The target is a DUF4288 domain-containing protein from Bacteroidota, and the sequence used here may be just one domain of it. Its binding site combines strands, helices and loops, with exposed hydrophobic side chains set among polar and charged ones.

Target sequence: MKKITLYEFESPNIKISMKVYFNDRNELIFDGYDIGKTVNELMGDSDYEYQYTIQFEEAKKIANLFNVNIDEKIAFLKEIKSRFNENDAYSKFGRFMRENNIEFESFTWS

The binder is a 126-residue nanobody, with this starting sequence: QVQLVESGGGSVQAGGSLRLSCAASGNTSGIFLSGWFRQAPGKEREGVAALVREDGKTYYADSVKGRFTVSLDNAKNTVYLQMNSLKPEDTALYYCAASKSPHLSQFFGGLDIDYWGQGTQVTVSA

Computed backbone of the complex, before any changes:
Amino acid sequence: MKKITLYEFESPNIKISMKVYFNDRNELIFDGYDIGKTVNELMGDSDYEYQYTIQFEEAKKIANLFNVNIDEKIAFLKEIKSRFNENDAYSKFGRFMRENNIEFESFTWS
Amino acid sequence: QVQLVESGGGSVQAGGSLRLSCAASGNTSGIFLSGWFRQAPGKEREGVAALVREDGKTYYADSVKGRFTVSLDNAKNTVYLQMNSLKPEDTALYYCAASKSPHLSQFFGGLDIDYWGQGTQVTVSA
């Protein structure tokens, strides 16, 4: 499935990437990665991942709030990008979902 | 918008315990990371512990792992640092900090910090 990049940042010490897409189970995924020297120093040799998983019925609520047709998946993902595209996109999206009673799963791992 | 106020610092003999508190006021709904830093005289400020508010996971500097515990009381909007088995090298000014960003390694390195407390002194005598 095509992934839409919300935010990218790169410096000598860290690379940050946040993307949204629909997976094979038709769940909306907000997937973030931090990779680099500062991640290695804190967490050893692994990247740091932070993720939301949103069931399709809940993603439909988001599409309705944006006044877009969720069946136009790329247009919907680009609408997410238009609103959530800075280094705090993950926390802003989480707050948006909570404020609008959108159910989701979240977790981090390293 | 958000203010952080530390308390609980003081003097203790080696082997003792202290609990620091960091009370947050204002609209904390945007905070993703909370944690503690310390700065000993003549040294750079260093990350000590961090907590991800979303899932409750915690991370520690190697020098304090197994001895310090960071925790959050959501009802009181207060972050704690329980410090056990204290050593003279733990003597420092301790700061609480918070960030809206999810970037844990940046946070631990003292980057992407949106709010700092004013600090509370911990002194551990031999």
């Amino acid at each position: 499935m095509k992934k839409i990049t919300l935010y990218e940042f790169e410096s000598p010490n860290i690379k940050i990437s946040m993307k949204v897409y629909f997976n094979d189970r038709n769940e909306l995924i907000f997937d973030g990665y931090d990779i680099g020297k500062t991640v290695n120093e804190l967490m050893g040799d692994s990247d740091y991942e932070y993720q939301y998983t949103i069931q399709f019925e809940e993603a439909k609520k988001i599409a309705n709030l944006f006044n877009v047709n969720i069946d136009e998946k790329i247009a919907f993902l680009k609408e997410i990008k238009s609103r959530f595209n800075e280094n705090d996109a993950y926390s802003k999206f989480g707050r948006f979902m909570r404020e609008n009673n959108i159910e989701f799963e979240s977790f981090t791992w390293s | 918008q958000v203010q952080l106020v530390e308390s609980g610092g003081g003097s203790v003999q080696a082997g003792g315990s202290l609990r620091l508190s960091c009370a947050a006021s204002g609209n904390t709904s945007g905070i993703f990371l909370s944690g503690w830093f310390r700065q000993a005289p003549g040294k750079e400020r260093e990350g000590v512990a961090a907590l991800v508010r979303e899932d409750g996971k915690t991370y520690y500097a190697d020098s304090v792992k197994g001895r310090f515990t960071v925790s959050l009381d959501n009802a009181k909007n207060t972050v704690y640092l329980q410090m056990n088995s204290l050593k003279p090298e733990d003597t420092a000014l301790y700061y609480c900090a918070a960030s809206k960003s999810p970037h844990l390694s940046q946070f631990f390195g003292g980057l992407d910090i949106d709010y700092w407390g004013q600090g509370t002194q911990v002194t551990v005598s031999a």

Residues are numbered sequentially along each chain, not by an antibody convention. Every structure and every effect on binding described here is computed rather than measured.

At the start, the binder's CDR1 loop rests Phe32 on target Tyr90 and Ser91, while Glu54 in CDR2 forms a salt bridge with target Arg98. CDR3 supplies the remaining core of contacts, from Lys100 to Phe108. Each step mutates the reference, meaning the best design so far, and is compared with it.

Step 1 changes Gly30 to Ser in CDR1 and Ser105 to Ile in CDR3. The predicted verdict is improved binding. Ser105 hydrogen-bonds to target Thr38 and lies against Val39, whereas Ile105 gives up the bond and spreads over target Ile14, Asp34, Gly36 and Val39. Position 30 only grazes the target in either form. Burying a larger hydrophobic side chain is the likelier explanation, though it is not tested separately. Both mutations enter the reference.

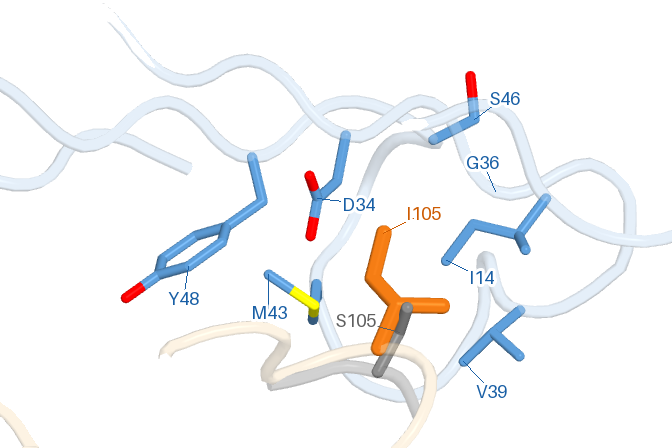
Ser105 to Ile near target Ile14, Asp34, Gly36 and Val39, with the old side chain gray, the new one orange and target residues blue. Throughout, dashed lines are the polar contacts of just the one model drawn; the discussion ignores those that don't recur across predictions.

Step 2 changes Lys57 to Leu and Pro102 to Arg. Predicted binding suffers greatly, and the variant has no reliable placement on the target. Leucine cannot make the side-chain hydrogen bond that Lys57 could offer the backbone of target Thr108, and a long, charged arginine may fit poorly where proline meets target Tyr50 and Tyr90. Either could be responsible, and the reference stands.

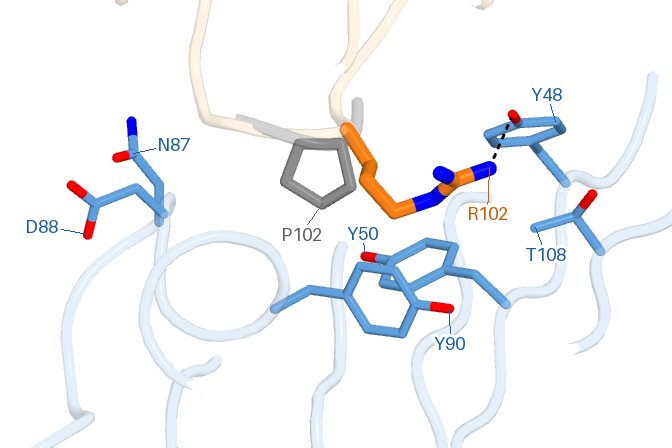
Pro102 to Arg beside target Tyr48, Tyr50 and Tyr90.

Step 3, Val52 to Ile in CDR2, is predicted to enhance affinity. Valine scarcely reaches target Tyr48, but isoleucine, one carbon larger, lies against both Tyr48 and Thr108, apparently filling a small gap. Binder Tyr59 also gains a hydrogen bond to target Ser110, and the backbone of Pro102 gains one to target Tyr48. Ile52 is kept.

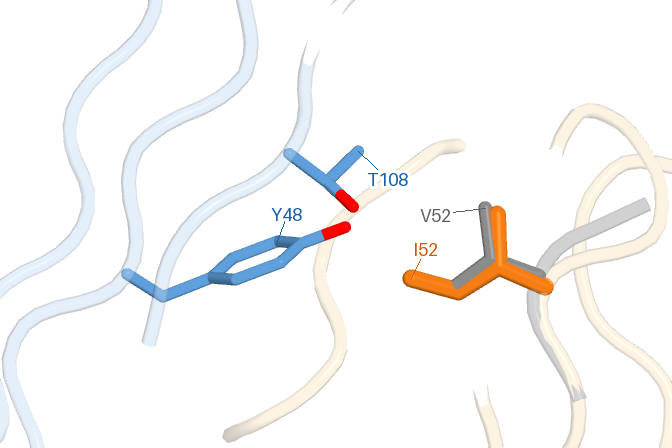
Val52 to Ile next to target Tyr48 and Thr108.

In step 4, under His103 to Met, modelled binding is far worse, and no dependable complex emerges. The histidine sits against target Ile16 and hydrogen-bonds to Asp34, Tyr50 and the backbone of Asn87. Methionine offers similar bulk without the ring nitrogens, so this pocket probably needs its polar groups satisfied as well as its space filled. His103 stays.

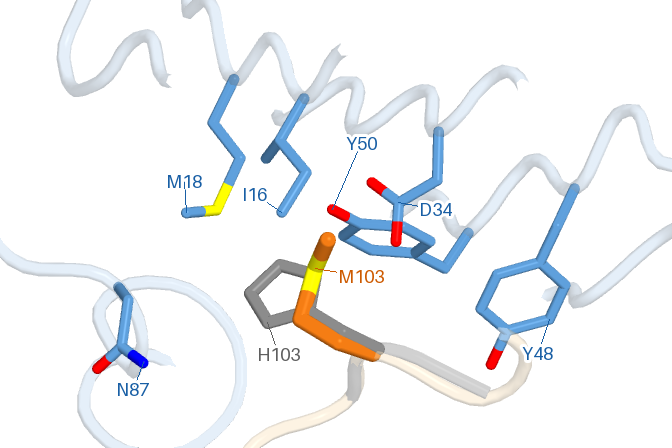
His103 to Met, superimposed on the earlier design's pose, among target Ile16, Asp34, Tyr50 and Asn87.

Step 5 combines Ile52 to Ala, Glu54 to His, Asp55 to Ser and Ile105 to Val. The computed verdict is much weaker binding, again with no trustworthy pose. Two hydrophobic side chains shrink, and CDR2 loses the acids that engage target Arg98 and Thr108. The damage cannot be assigned to any one mutation, and all four are discarded.

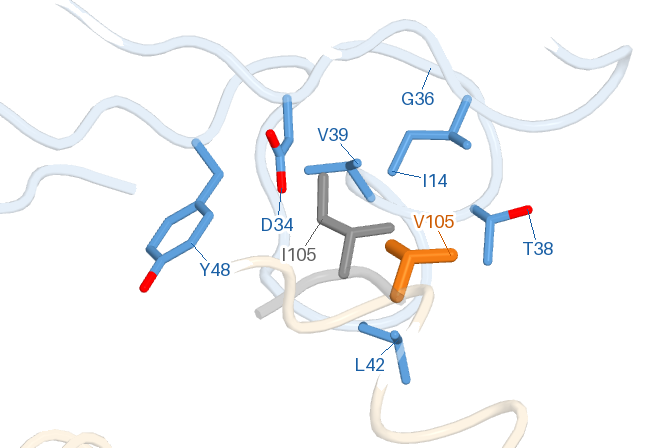
Ile105 to Val near target Ile14, Asp34 and Tyr48.

Step 6 changes Pro102 to Asn, Leu104 to Ile and Leu111 to Glu, all in CDR3. Predicted binding improves. Asn102 keeps proline's place against target Tyr50 and Tyr90, and Ile104 touches target Met43 as well as Tyr48. Glu111 hydrogen-bonds to target Asn13, where leucine had no lasting partner. These gains seem to outweigh looser contacts from binder Ile52 and Asp55, and all three mutations are carried forward.

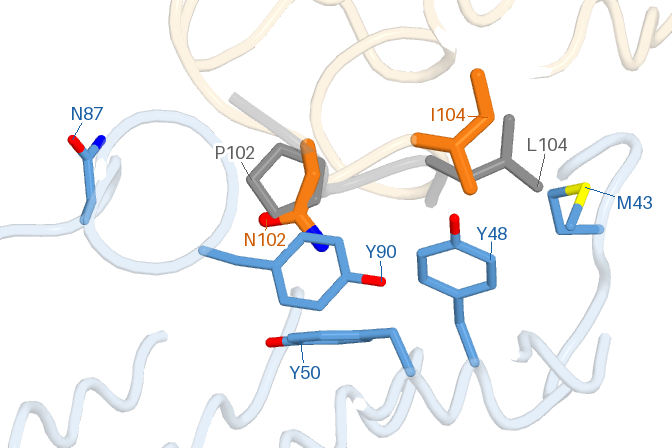
Pro102 to Asn and Leu104 to Ile against target Met43, Tyr48, Tyr50 and Tyr90.

Step 7, with Phe32 to Leu, Ile52 to Phe, Glu54 to Asp and Lys100 to Pro, is predicted to reduce affinity. Leu32 loses target Tyr90 and only brushes Ser91, while Asp54 no longer pairs with target Arg98. Phe52 adds bulk without adding contact. Pro100 retains the hydrogen bond to target Ser91, which comes from the backbone. Lost aromatic packing is one plausible cause, and the reference is unchanged.

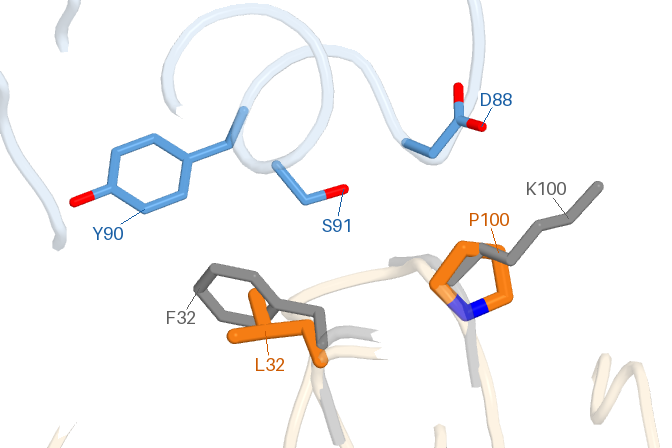
Lys100 to Pro and Phe32 to Leu near target Asp88, Tyr90 and Ser91.

In step 8, with Phe32 to Arg and Ile105 to Val, the binder is expected to bind far less well. Arg32 leaves target Tyr90 and brings a positive charge close to target Arg95 and Arg98, where repulsion is likely. Val105 keeps target Ile14 and Met43 but trades Tyr48 for Thr38, Val39 and Leu42. Neither mutation is retained.

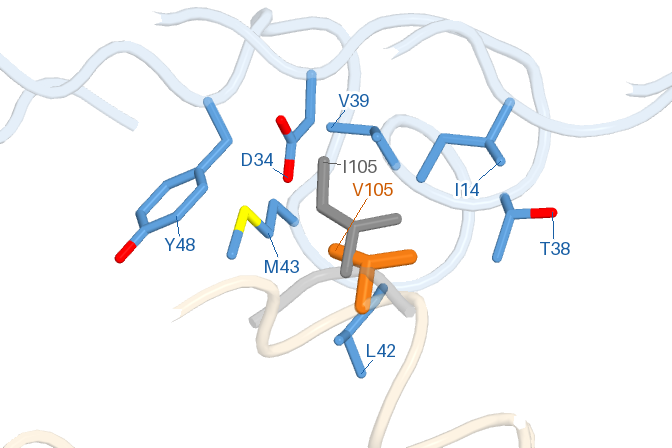
Ile105 to Val among target Ile14, Val39, Leu42, Met43 and Tyr48.

Step 9 changes Ser101 to Thr and returns Asn102 to Pro. The predicted verdict is weaker binding. Position 101 still meets target Asn87 and Asp88, position 102 still meets target Tyr50 and Tyr90, and binder His103 even regains a hydrogen bond to Tyr50. The contacts do not explain the loss, and the pair is set aside.

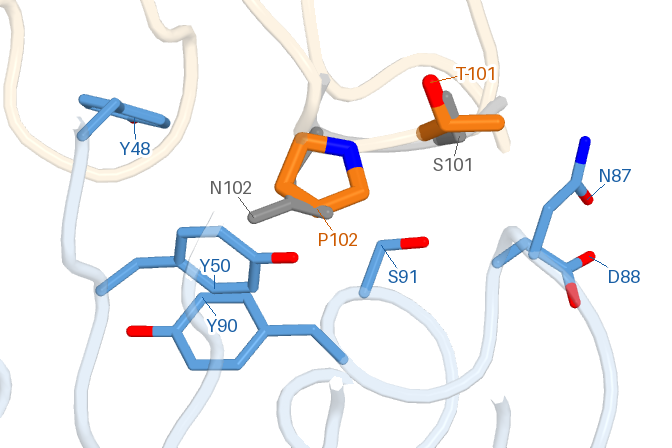
Asn102 to Pro and Ser101 to Thr beside target Tyr50, Asn87, Asp88 and Tyr90.

Step 10 changes Phe32 to Leu and Gly109 to Glu. Modelled binding suffers severely, and the binder shifts on the target. Glu109 gains a hydrogen bond to target Thr38, but Leu32 has no consistent contact left. Losing the aromatic ring or glycine's backbone freedom could account for the movement. The reference stands.

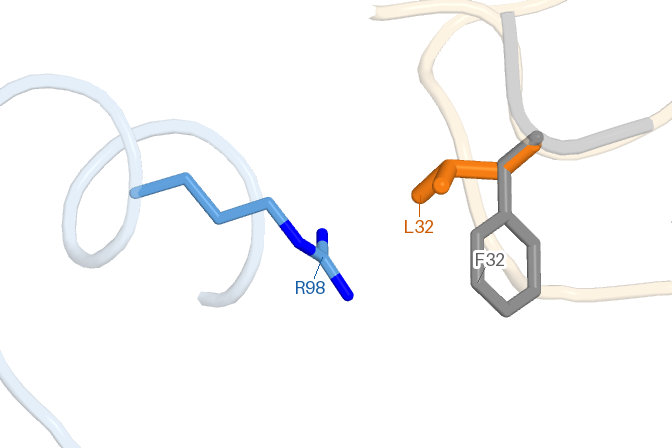
Phe32 to Leu, with the old binder superimposed on the new pose and target Arg98 shown.

Step 11, Ser101 to Thr alone, is predicted to preserve affinity. Both side chains lie against target Asn87 and Asp88, so the extra methyl group appears simply to be tolerated. This points to Pro102, alone or in combination, as the problem in step 9. The reference keeps Ser101.

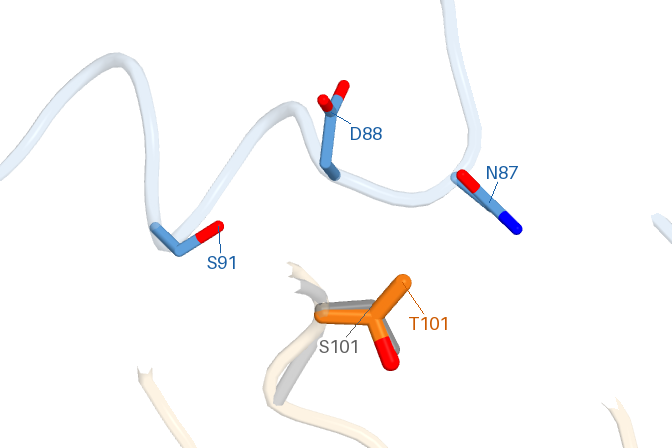
Ser101 to Thr beside target Asn87, Asp88 and Ser91.

In step 12, under Asp55 to Glu, Asn102 to Arg, Phe108 to Tyr and Gly109 to Asn, predicted binding is far worse. Yet Glu55 hydrogen-bonds to target Thr108, Arg102 to target Tyr48 and Thr108, and Asn109 to the target backbone at Lys37 and Val39. Tyr108 moves from target Leu42 to Thr38 and Met43, and binder Lys57 loses its bond to Thr108. The contacts give no clear reason for so large a drop, though new hydrogen bonds need not repay the cost of shedding water. All four are rejected.

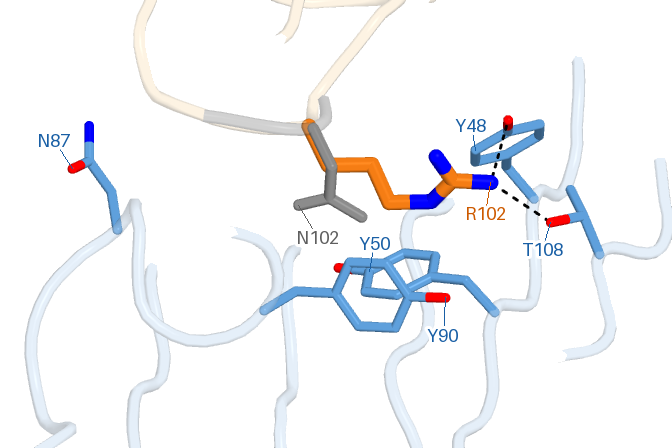
Asn102 to Arg among target Tyr48, Tyr50, Tyr90 and Thr108.

Step 13 changes Lys100 to Gln and Ile105 to Leu. The computed verdict is steady binding. Gln100 keeps the backbone hydrogen bond to target Ser91. Leu105 holds on to target Tyr48 while exchanging Ile14 and Met43 for Asp34 and Ser46, suggesting that a hydrophobic side chain of equal size can serve here. Without a gain, the reference stays.

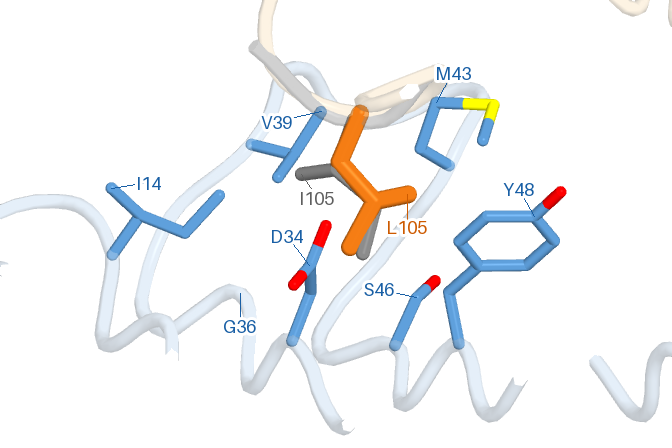
Ile105 to Leu near target Ile14, Asp34, Met43, Ser46 and Tyr48.

Step 14 changes Glu54 to Ser and Ser101 to Asn. Predicted binding is essentially unaffected. Asn101 lies against target Asn87 and Asp88 as serine does, while Ser54 gives up the salt bridge to target Arg98. That charge pair therefore seems to contribute little, unless Asn101 compensates. Neither mutation is adopted.

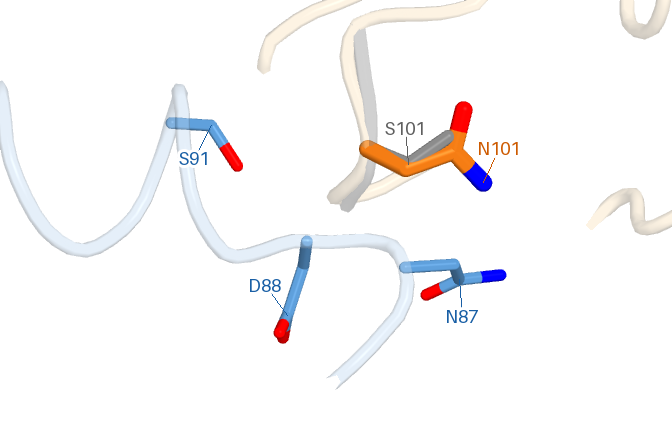
Ser101 to Asn beside target Asn87, Asp88 and Ser91.

Step 15, with Phe32 to Leu and Tyr59 to Phe, is predicted to reduce affinity sharply. Phe59 lacks the hydroxyl but still touches target Met43 and also reaches Ser110. Leu32 keeps target Ser91 and once more loses Tyr90. Suspicion falls on position 32, although the hydroxyl may matter too. The reference is retained.

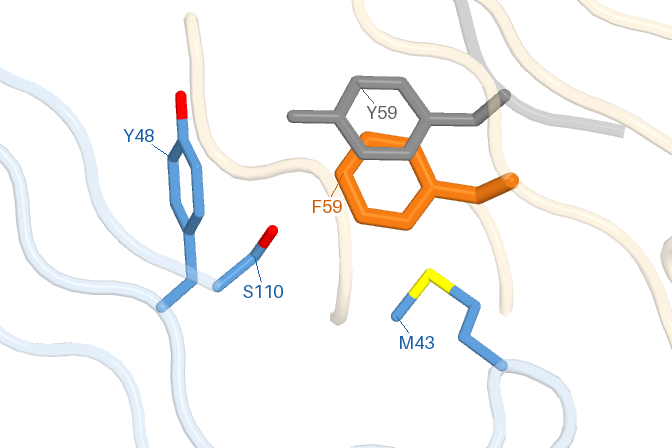
Tyr59 to Phe near target Met43, Tyr48 and Ser110.

In step 16, under Phe32 to Ile and Tyr59 to Ser, modelled binding is far worse. Ile32 meets target Ser91 but not Tyr90, and the short Ser59 hardly reaches target Met43. Hydrophobicity alone seems insufficient at position 32, where a flat ring may be needed to span both partners. Both aromatic residues stay.

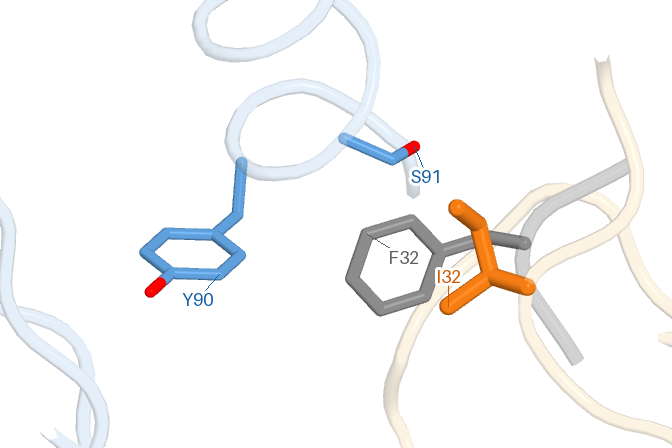
Phe32 to Ile next to target Tyr90 and Ser91.

Step 17 combines Ser29 to Phe, Leu33 to Ile, Glu54 to Asp and Ser101 to Thr. The predicted verdict is improved binding. Phe29 only grazes target Arg95, losing the backbone hydrogen bond that Ser29 makes there, and position 33 stays clear of the target. Asp54 keeps the salt bridge to target Arg98 this time, and Thr101 keeps its neighbors. The gains appear elsewhere, as hydrogen bonds from binder His103 to target Tyr50 and from binder Glu111 to target Ser11. The loops may be better seated, but no single mutation can be credited. All four enter the reference.

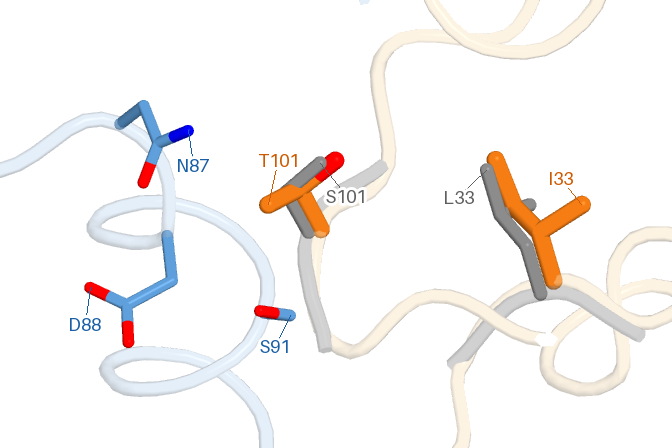
Ser101 to Thr and Leu33 to Ile, with target Asn87, Asp88 and Ser91.

Step 18 changes only Ile105 to Val. Predicted binding suffers. Isoleucine spans target Ile14, Gly36, Ser46, Asp47 and Tyr48, whereas valine reaches just Ile14, and the hydrogen bonds gained in step 17 disappear. Valine is probably too short to seat CDR3 in this hollow, and it may have contributed to the losses in steps 5 and 8. Ile105 stays.

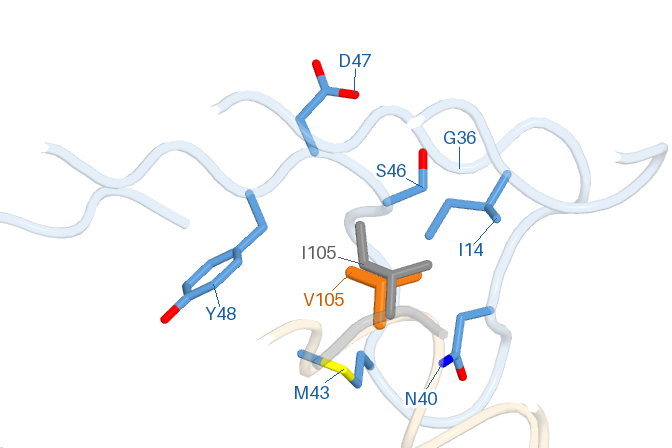
Ile105 to Val among target Ile14, Gly36, Ser46, Asp47 and Tyr48.

Step 19, with Tyr59 to Leu, Lys100 to Gln and Ile104 to Leu, is predicted to reduce affinity greatly. Gln100 again keeps its backbone bond to target Ser91. Leu59 loses target Met43, Leu104 loses both Met43 and Tyr48, and binder Lys57 swings from target Thr108 toward Tyr48 and Ser110. Uncovering the hydrophobic patch is the likeliest cause, and the variant is dropped.

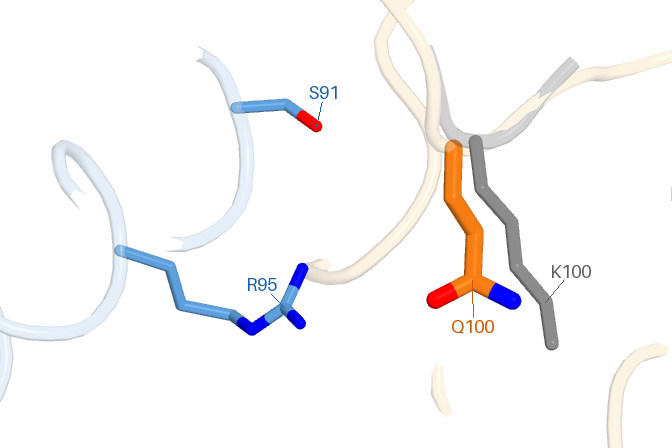
Lys100 to Gln near target Ser91 and Arg95.

The best design overall is the one from step 17, carrying the mutations of steps 1, 3, 6 and 17. It is predicted to bind far better than the starting nanobody, and its interface is modelled with confidence.

Final sequence: QVQLVESGGGSVQAGGSLRLSCAASGNTFSIFISGWFRQAPGKEREGVAALIRDDGKTYYADSVKGRFTVSLDNAKNTVYLQMNSLKPEDTALYYCAASKTNHIIQFFGGEDIDYWGQGTQVTVSA

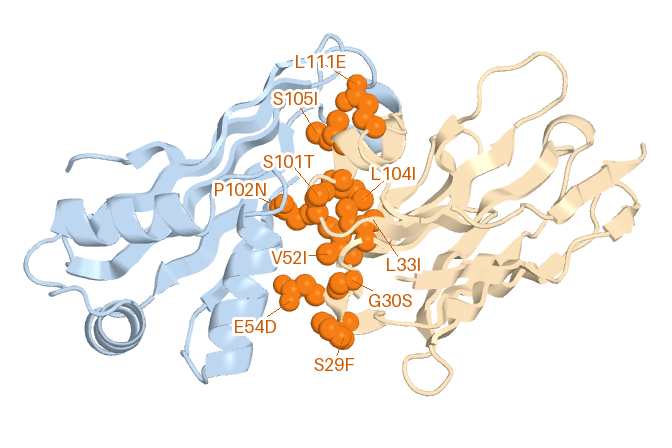
The whole final complex, with the target pale blue, the binder pale orange and side chains that differ from the start as orange spheres.

Against this target, the predictions favor a CDR3 with a polar anchor beside well-fitted hydrophobic residues. Binder His103 supplies the hydrogen bonds to target Asp34, Tyr50 and Asn87. Position 105 needs a side chain the size of isoleucine or leucine, and Ile104 and Tyr59 cover target Met43, with Ile104 also meeting Tyr48. Isoleucine is preferred to valine at 52, and asparagine appears to suit 102. Phe32 against target Tyr90 is worth keeping, since every variant lacking it fares worse, though each carries other mutations.

At the rim, the favored design places Lys57 at target Thr108 and Glu111 at target Ser11 and Asn13. There is more freedom at binder position 100, which bonds through its backbone, at 101, which accepts small polar residues, and at 54, whose salt bridge seems dispensable. The predictions argue against methionine at 103 and valine at 105. On the weaker evidence of combined mutations, they also discourage arginine at 102, replacing Tyr59 or Gly109, and bringing positive charge near target Arg95 and Arg98.